Scientist: What surface does the binder cover on this pilus assembly protein from Verrucomicrobiae?

Colleague: A stretch of helices and loops, with a cluster of acidic side chains and some hydrophobic patches. The structures and outcomes we discuss are all computed predictions, not measurements.

Scientist: The target is MKHAVLLDTGPLVALLDRRDQWHAWAKDAAKQVRLPWLTTEAILTEACFLLASHSDALKQIEAYASRGAFQLLPLTADALRTALSIMRKYADVPMSFADASLVLNSELQPQASIFTLDSDFSIYRRQDGTPLQLLAPFAA

The starting binder is SRREHVLLQYRKFQQFVRAGDGEELREIFREFKALARESPSPALQALAERAEEVDETNIAAMARMVRKIIRIFFREQ

Folding the sequences together gives this model.
């Protein structure tokens, strides 16, 4: 059964960069993931920066978008306030705005796992104190 | 100043990400690890320990860690 996911930067970069040590893992994991991938503008901004030296990266992202692969979740005023509150809670990690954008949306999309390579997501908690659901190589 | 040096090194790091220059990226990444390790800040020392887990062939992981180190460094200025 395919999983709904909130897509983090790491797996997206890994999918688009054959040299990434997680390329094979990300490709295999993506076969088990439901489309569309839920994500945010903040994640895509970070991914585009990290892929700046990859000449085909923007074409590949465009190809995924043309297939309906991405659903961008909105940054409402309420979402912004929630993200900043979460970032203050995790100031010592520290939590980035991009990470906070996924964590806040995990509350609105409780069935979605966070698709990530960043073990910091093991630190973050839902508002009720429970661990986030993760699709990650370090999560069994 | 120390702040100016750190900002200069971060700008170089960003340029090397764009150029895809792995050896220069790793050199600057190691400088940021040393900056964190040599700091009296417990938060920076904790980041330095976590930075040792970062695979230095992974540009994304290095960039995320550098951003974390810089953010804590400037928070504590």
């Amino acid at each position: 059964m395919k999983h709904a996911v909130l897509l983090d930067t790491g797996p997206l970069v890994a999918l688009l960069d054959r040299r990434d040590q997680w390329h094979a893992w990300a490709k295999d994991a993506a076969k088990q993931v439901r489309l569309p991938w839920l994500t945010t503008e903040a994640i895509l901004t970070e991914a585009c920066f990290l892929l700046a030296s990859h000449s085909d990266a923007l074409k590949q992202i465009e190809a995924y978008a043309s297939r309906g692969a991405f659903q961008l979740l909105p940054l409402t005023a309420d979402a912004l306030r929630t993200a900043l509150s979460i970032m203050r809670k995790y100031a010592d990690v520290p939590m980035s705005f991009a990470d906070a954008s996924l964590v806040l949306n995990s509350e609105l999309q409780p069935q979605a796992s966070i698709f990530t390579l960043d073990s910091d997501f093991s630190i973050y908690r839902r508002q009720d104190g429970t661990p986030l659901q993760l699709l990650a190589p370090f999560a069994a | 100043s120390r702040r100016e040096h750190v900002l200069l090194q971060y700008r170089k790091f960003q340029q090397f990400v764009r150029a895809g220059d792995g050896e220069e990226l790793r050199e600057i990444f190691r400088e940021f690890k040393a900056l964190a390790r040599e700091s009296p800040s417990p938060a920076l020392q904790a980041l330095a320990e976590r930075a040792e887990e970062v695979d230095e062939t992974n540009i994304a992981a290095m960039a995320r860690m550098v951003r974390k180190i810089i953010r804590i460094f400037f928070r504590e200025q």

Each trial makes substitutions in the parent, the best binder so far. Trial 1 is Val17Ile/Arg71Val. In helix 1, Val17 rests on target Phe49 and Leu50; in helix 4, Arg71 hydrogen-bonds to target Met95's backbone. What's the predicted binding outcome?

Colleague: No meaningful shift, so the parent stays. Ile17 keeps only Phe49, and Val71 trades the hydrogen bond for packing on target Pro94. Gains and losses may cancel.

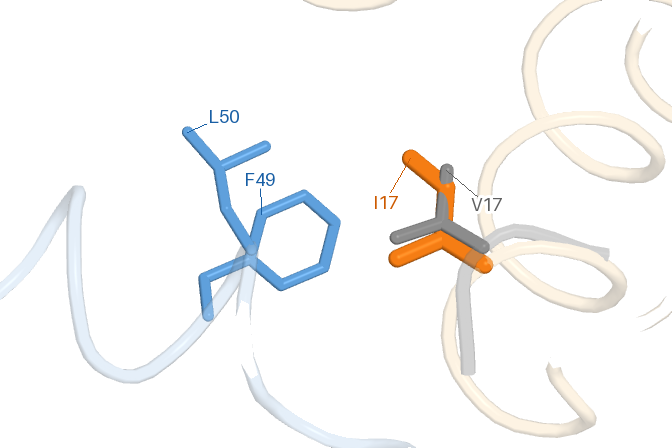
Val17Ile beside target Phe49 and Leu50, with the old side chain gray, the new orange and target residues blue. These views use one predicted model apiece and draw its polar contacts as dashes; only those that persist from model to model count as bonds in the text.

Scientist: Trial 2 is Arg50His/Lys68Ala. Arg50, in helix 3, contacts target Val93 and Asp120; Lys68, in helix 4, lies against Pro94 and salt-bridges Asp118 and Asp120. Which direction does predicted binding move?

Colleague: Sharply downward, with no reliable placement of the binder. Removing both positive charges probably leaves those aspartates without partners.

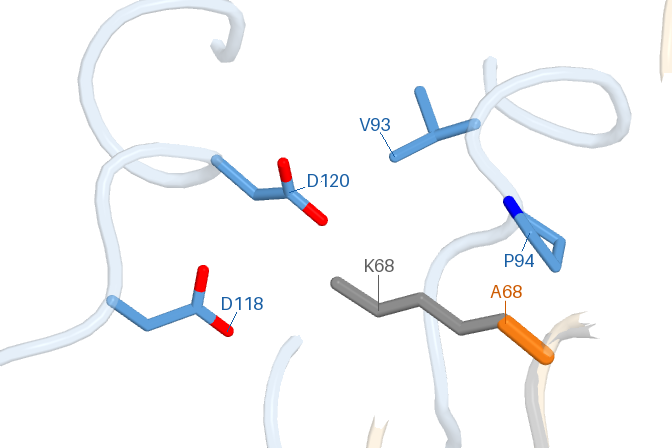
Lys68Ala overlaid on the parent's pose, with target Pro94, Asp118 and Asp120.

Scientist: Trial 3 pairs Val17Ile with Ala60Ser, in helix 4, where alanine grazes target Val13 and Leu50. Is this predicted to be the better binder?

Colleague: Yes, and it becomes the parent. Ile17 covers both target Phe49 and Leu50, while Ser60 brushes Gly10 and Leu50. Isoleucine may fill the patch better, but it brought no gain in trial 1, so the credit is uncertain.

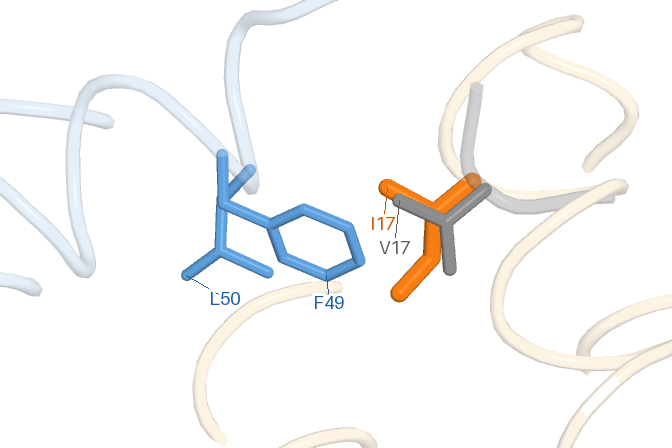
Val17Ile with target Phe49 and Leu50.

Scientist: Trial 4 is Asp55Ser/Asn58Ser, in the loop before helix 4. Asp55 hydrogen-bonds to target Gln21, and Asn58 leans on Trp22. How does predicted affinity compare with the parent's?

Colleague: It far outperforms the parent and replaces it. Ser55 keeps the bond and packs against Gln21, Ser58 bonds to target Asp20, and binder Thr57 switches to Gln21's backbone. Small hydroxyls probably fit closely, and shedding a negative charge may help near an acidic surface.

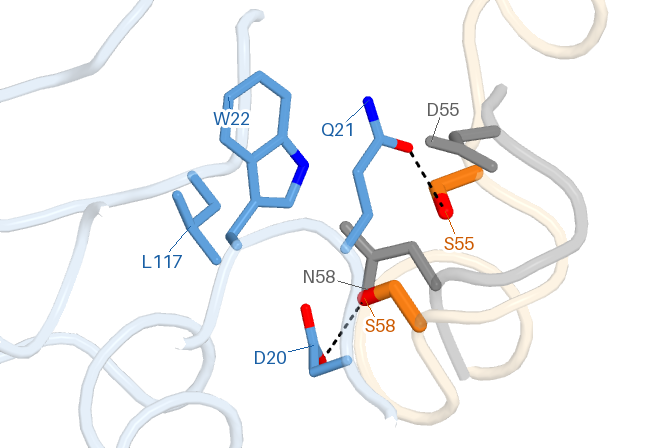
Asp55Ser/Asn58Ser with target Asp20, Gln21 and Trp22.

Scientist: Trial 5 is Ser55Ala/Arg64Ser. Ser55 holds target Gln21; Arg64, in helix 4, salt-bridges Asp8, Glu46, Asp99 and Asp118 and hydrogen-bonds to Thr9. What's the expected outcome?

Colleague: A large reduction. Ser64 hardly reaches target Asp118, and binder Ala55 and Thr57 make no hydrogen bonds to Gln21. Emptying the acidic cluster is likely the main cost.

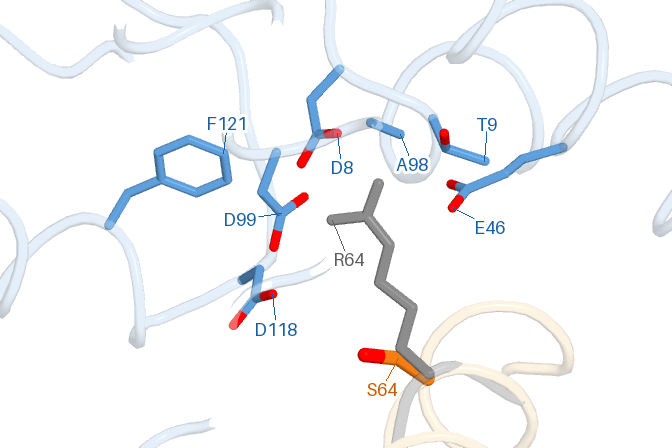
Arg64Ser with target Asp8, Glu46, Asp99 and Asp118.

Scientist: Trial 6 is Ala43Leu/Glu49Arg/Arg50Lys/Arg71Val. In helix 3, Ala43 skims target Asp92, Glu49 has no stable contact, and Arg50 bonds to Asp120 and Val93's backbone. Arg71 touches Pro94 and Met95. Which way does predicted binding go?

Colleague: Upward, and all four carry forward. Leu43 packs against target Asp92, Lys50 retains the Asp120 bridge, and Val71 sits on Pro94. Arg49 has no steady partner, though its charge may suit this surface. Their contributions can't be separated.

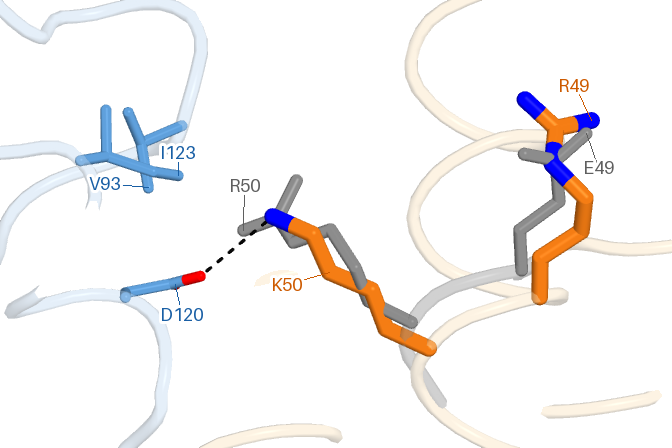
Arg50Lys/Glu49Arg with target Val93, Asp120 and Ile123.

Scientist: Trial 7 is Ala63Val/Arg64Tyr. Ala63, in helix 4, grazes target Leu50, and Arg64 occupies the acidic cluster. Is this variant predicted to bind better?

Colleague: No, far worse, with no dependable pose. Tyrosine, like serine, is uncharged, which suggests the cluster needs a positive partner.

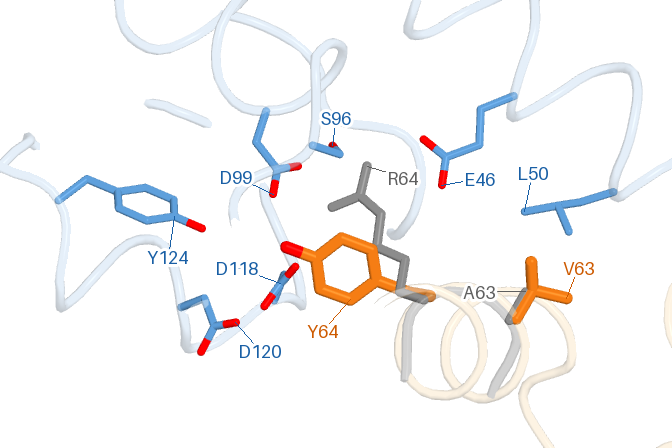
Arg64Tyr/Ala63Val overlaid on the parent's pose, with target Glu46, Leu50, Asp99 and Asp118.

Scientist: Trial 8 is Leu43Arg/Ser60Ala. Leu43 lies against target Asp92, and Ser60 against Val13. How does it compare in modelled affinity?

Colleague: It falls far short. Both contacts persist, and Arg43 even adds a salt bridge to Asp92, but helix 1 loses some packing on target Phe49 and Leu50. The local contacts don't explain so large a drop.

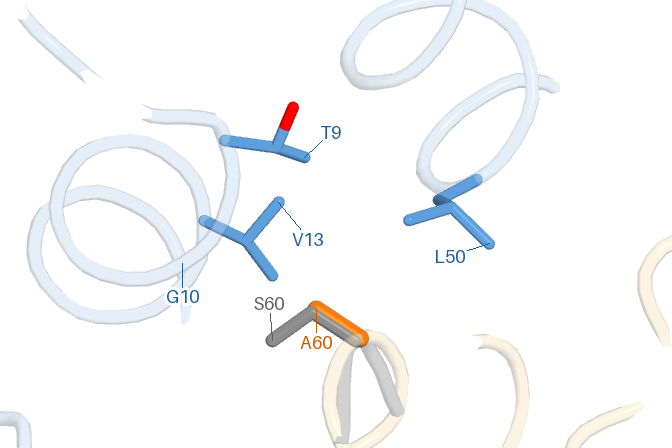
Ser60Ala with target Gly10, Val13 and Leu50.

Scientist: Trial 9 is Ile17Ala/Ile72Leu. Ile17 covers target Phe49 and Leu50; Ile72, in helix 4, rests on Pro94. What's the predicted effect on binding?

Colleague: A reduction. Leu72 still meets Pro94, but Ala17 only brushes target Leu50 and Ser53. New hydrogen bonds from the binder's backbone to Ser53 apparently don't repay the lost hydrophobic packing.

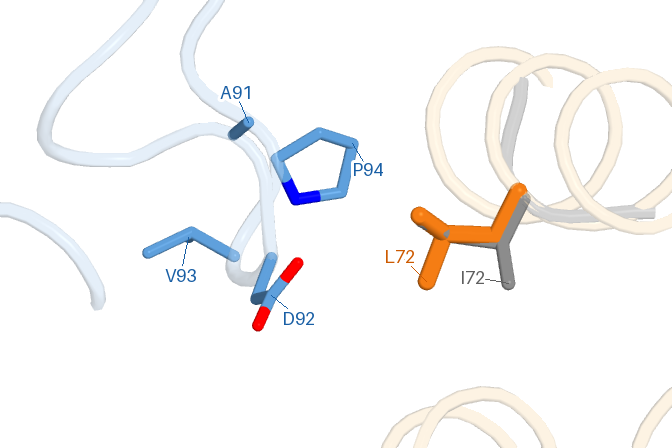
Ile72Leu with target Asp92, Val93 and Pro94.

Scientist: Trial 10 is Ile17Val/Arg75Glu. Ile17 sits on that same patch; Arg75, in helix 4, bonds to target Ala91's backbone and salt-bridges Asp92. Where does computed binding move?

Colleague: Downward. Val17 keeps both partners, while Glu75 scarcely touches Ala91. Repulsion from Asp92 is plausible, though the smaller valine may contribute.

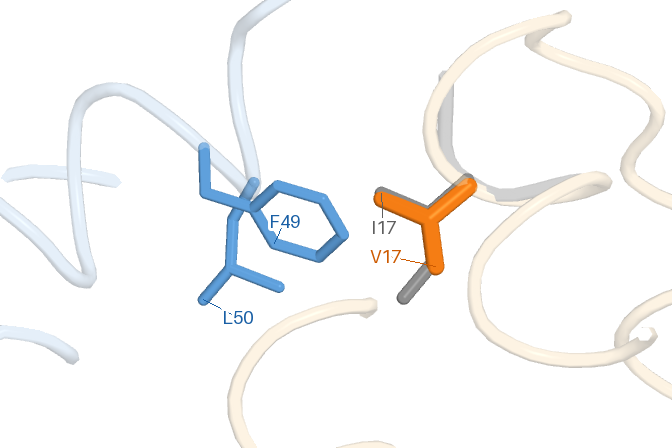
Ile17Val with target Phe49 and Leu50.

Scientist: Trial 11 is Ile17Pro/Lys68Arg, changing the residue on target Phe49 and Leu50 and the one bridging Asp118 and Asp120. Is it predicted to be better?

Colleague: No, far worse, and the binder has no trustworthy position. Proline probably disrupts helix 1. Arginine preserves the charge but may fit differently; this pairing can't tell us.

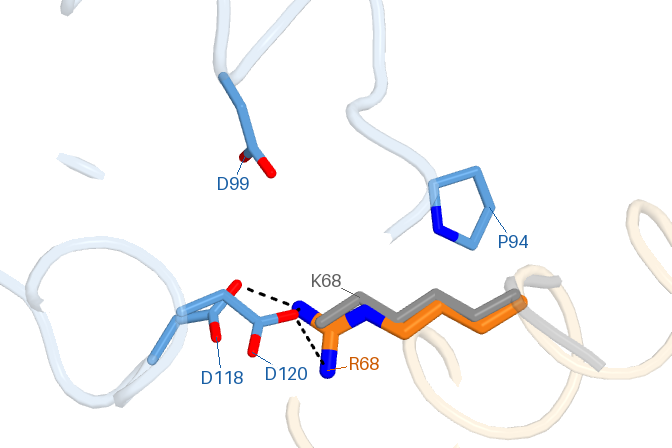
Lys68Arg with target Pro94, Asp118 and Asp120.

Scientist: Trial 12 is Phe16Ala/Ser58Thr. Phe16, in helix 1, has no lasting target contact, and Ser58 hydrogen-bonds to target Asp20. How does expected affinity compare?

Colleague: It beats the parent and takes over. Thr58 keeps the bond and adds packing on Asp20, presumably through its methyl group, although binder Ser60 leaves target Val13. Ala16 stays off the interface but could act indirectly.

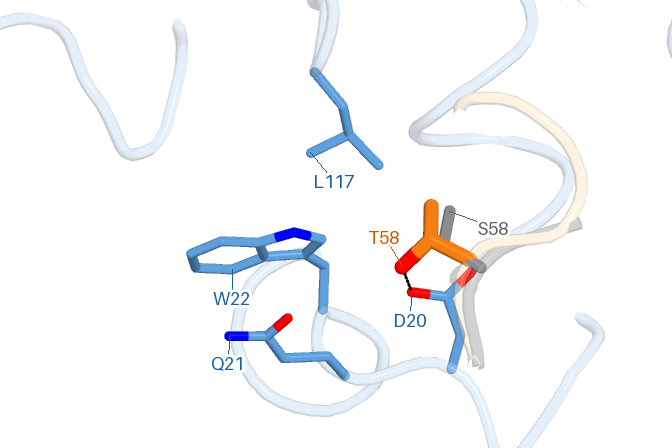
Ser58Thr with target Asp20, Gln21 and Trp22.

Scientist: Trial 13 is Lys50Ile/Lys68His. Both lysines pair with target Asp120, and Lys68 also with Asp118. What's the predicted outcome?

Colleague: A large reduction, without a credible pose. Isoleucine is neutral and histidine mostly so, so the salt bridges are probably lost, as in trial 2.

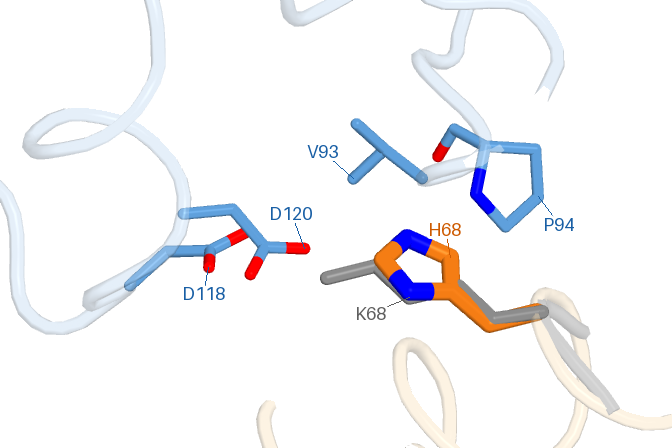
Lys68His overlaid on the parent's pose, with target Pro94, Asp118 and Asp120.

Scientist: Trial 14 is Thr58Arg/Ser60Trp. Thr58 holds target Asp20, while Ser60 lightly touches Thr9, Gly10 and Leu50. Which direction does modelled binding take?

Colleague: Steeply downward. Trp60 presses on target Gly10, Val13, Leu117 and Asp118, and Arg58 leaves Asp20 for Trp22. Binder Lys50 loses its salt bridge and the loop loosens from target Gln21, suggesting the bulk displaces the binder.

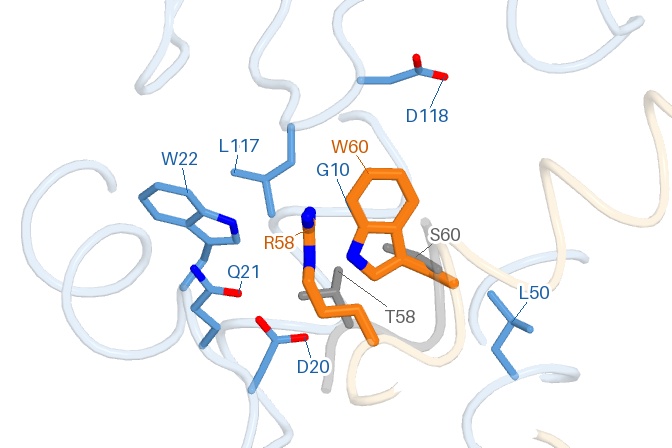
Ser60Trp/Thr58Arg with target Gly10, Asp20, Trp22 and Asp118.

Scientist: Trial 15 is Ala63Phe/Arg75Asn. Ala63 is just within reach of target Leu50; Arg75 engages Ala91 and Asp92. Is this the better predicted binder?

Colleague: No, comparable, so the parent stays. Phe63 packs against target Glu46, Phe49 and Leu50, while Asn75 has no steady contact. The added packing may offset the lost bonds.

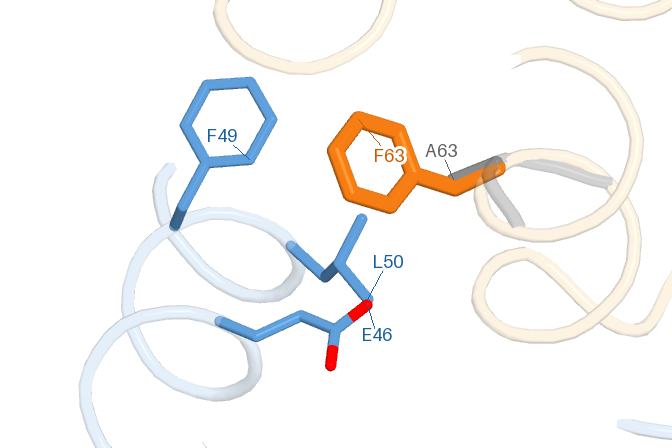
Ala63Phe with target Glu46, Phe49 and Leu50.

Scientist: Trial 16 is Leu43Val/Leu47Ala/Arg67Lys/Lys68Glu. In helix 3, Leu43 meets target Asp92 and Leu47 grazes Val93. In helix 4, Arg67 bridges to Glu46, and Lys68 to Asp118 and Asp120. How does predicted affinity compare?

Colleague: It falls far short, with no convincing pose. A glutamate facing those aspartates is the likeliest cause, though the other substitutions may add to it.

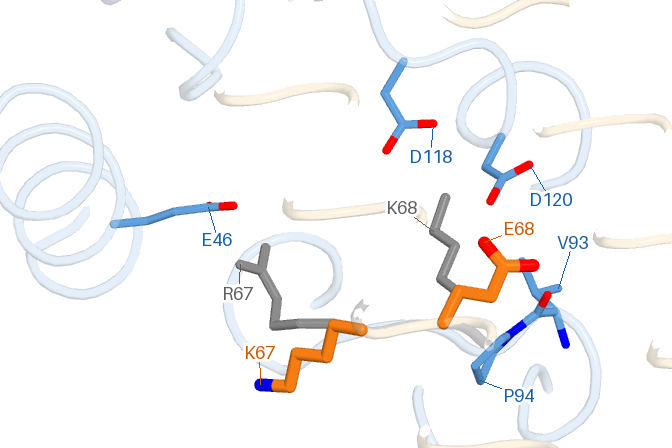
Arg67Lys/Lys68Glu overlaid on the parent's pose, with target Glu46, Asp118 and Asp120.

Scientist: Which design is best overall?

Colleague: The one from trial 12, predicted to bind far better than the start, with a confidently modelled interface. It carries Phe16Ala/Val17Ile/Ala43Leu/Glu49Arg/Arg50Lys/Asp55Ser/Asn58Thr/Ala60Ser/Arg71Val.

Its sequence is SRREHVLLQYRKFQQAIRAGDGEELREIFREFKALARESPSPLLQALARKAEEVSETTISAMARMVRKIIVIFFREQ

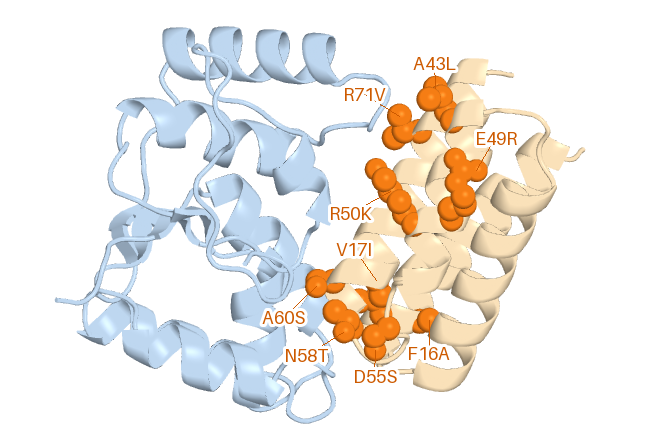
The final complex, with the target pale blue, the binder pale orange and side chains differing from the start as orange spheres.

Scientist: What does this target want from a binder?

Colleague: The predictions favor positive charge facing its acidic cluster: binder Arg64 among target Asp8, Glu46, Asp99 and Asp118, Lys68 at Asp118 and Asp120, lysine or arginine at 50 for Asp120, and Arg67 beside Glu46. Every variant that changes Arg64 or Lys68 fares far worse, though always alongside other substitutions.

Around that core, they favor hydrophobic side chains, with binder Ile17 on target Phe49 and Leu50, and Val71 and Ile72 on Pro94. Small hydroxyl residues at binder positions 55, 57 and 58 suit target Asp20 and Gln21. Binder Leu43 and Arg75 cover target Asp92, though the arginine appears replaceable when Phe63 adds packing.

They argue against removing the central positive charges, acidic residues at binder positions 68 or 75, alanine or proline at 17, and combined bulk at 58 and 60.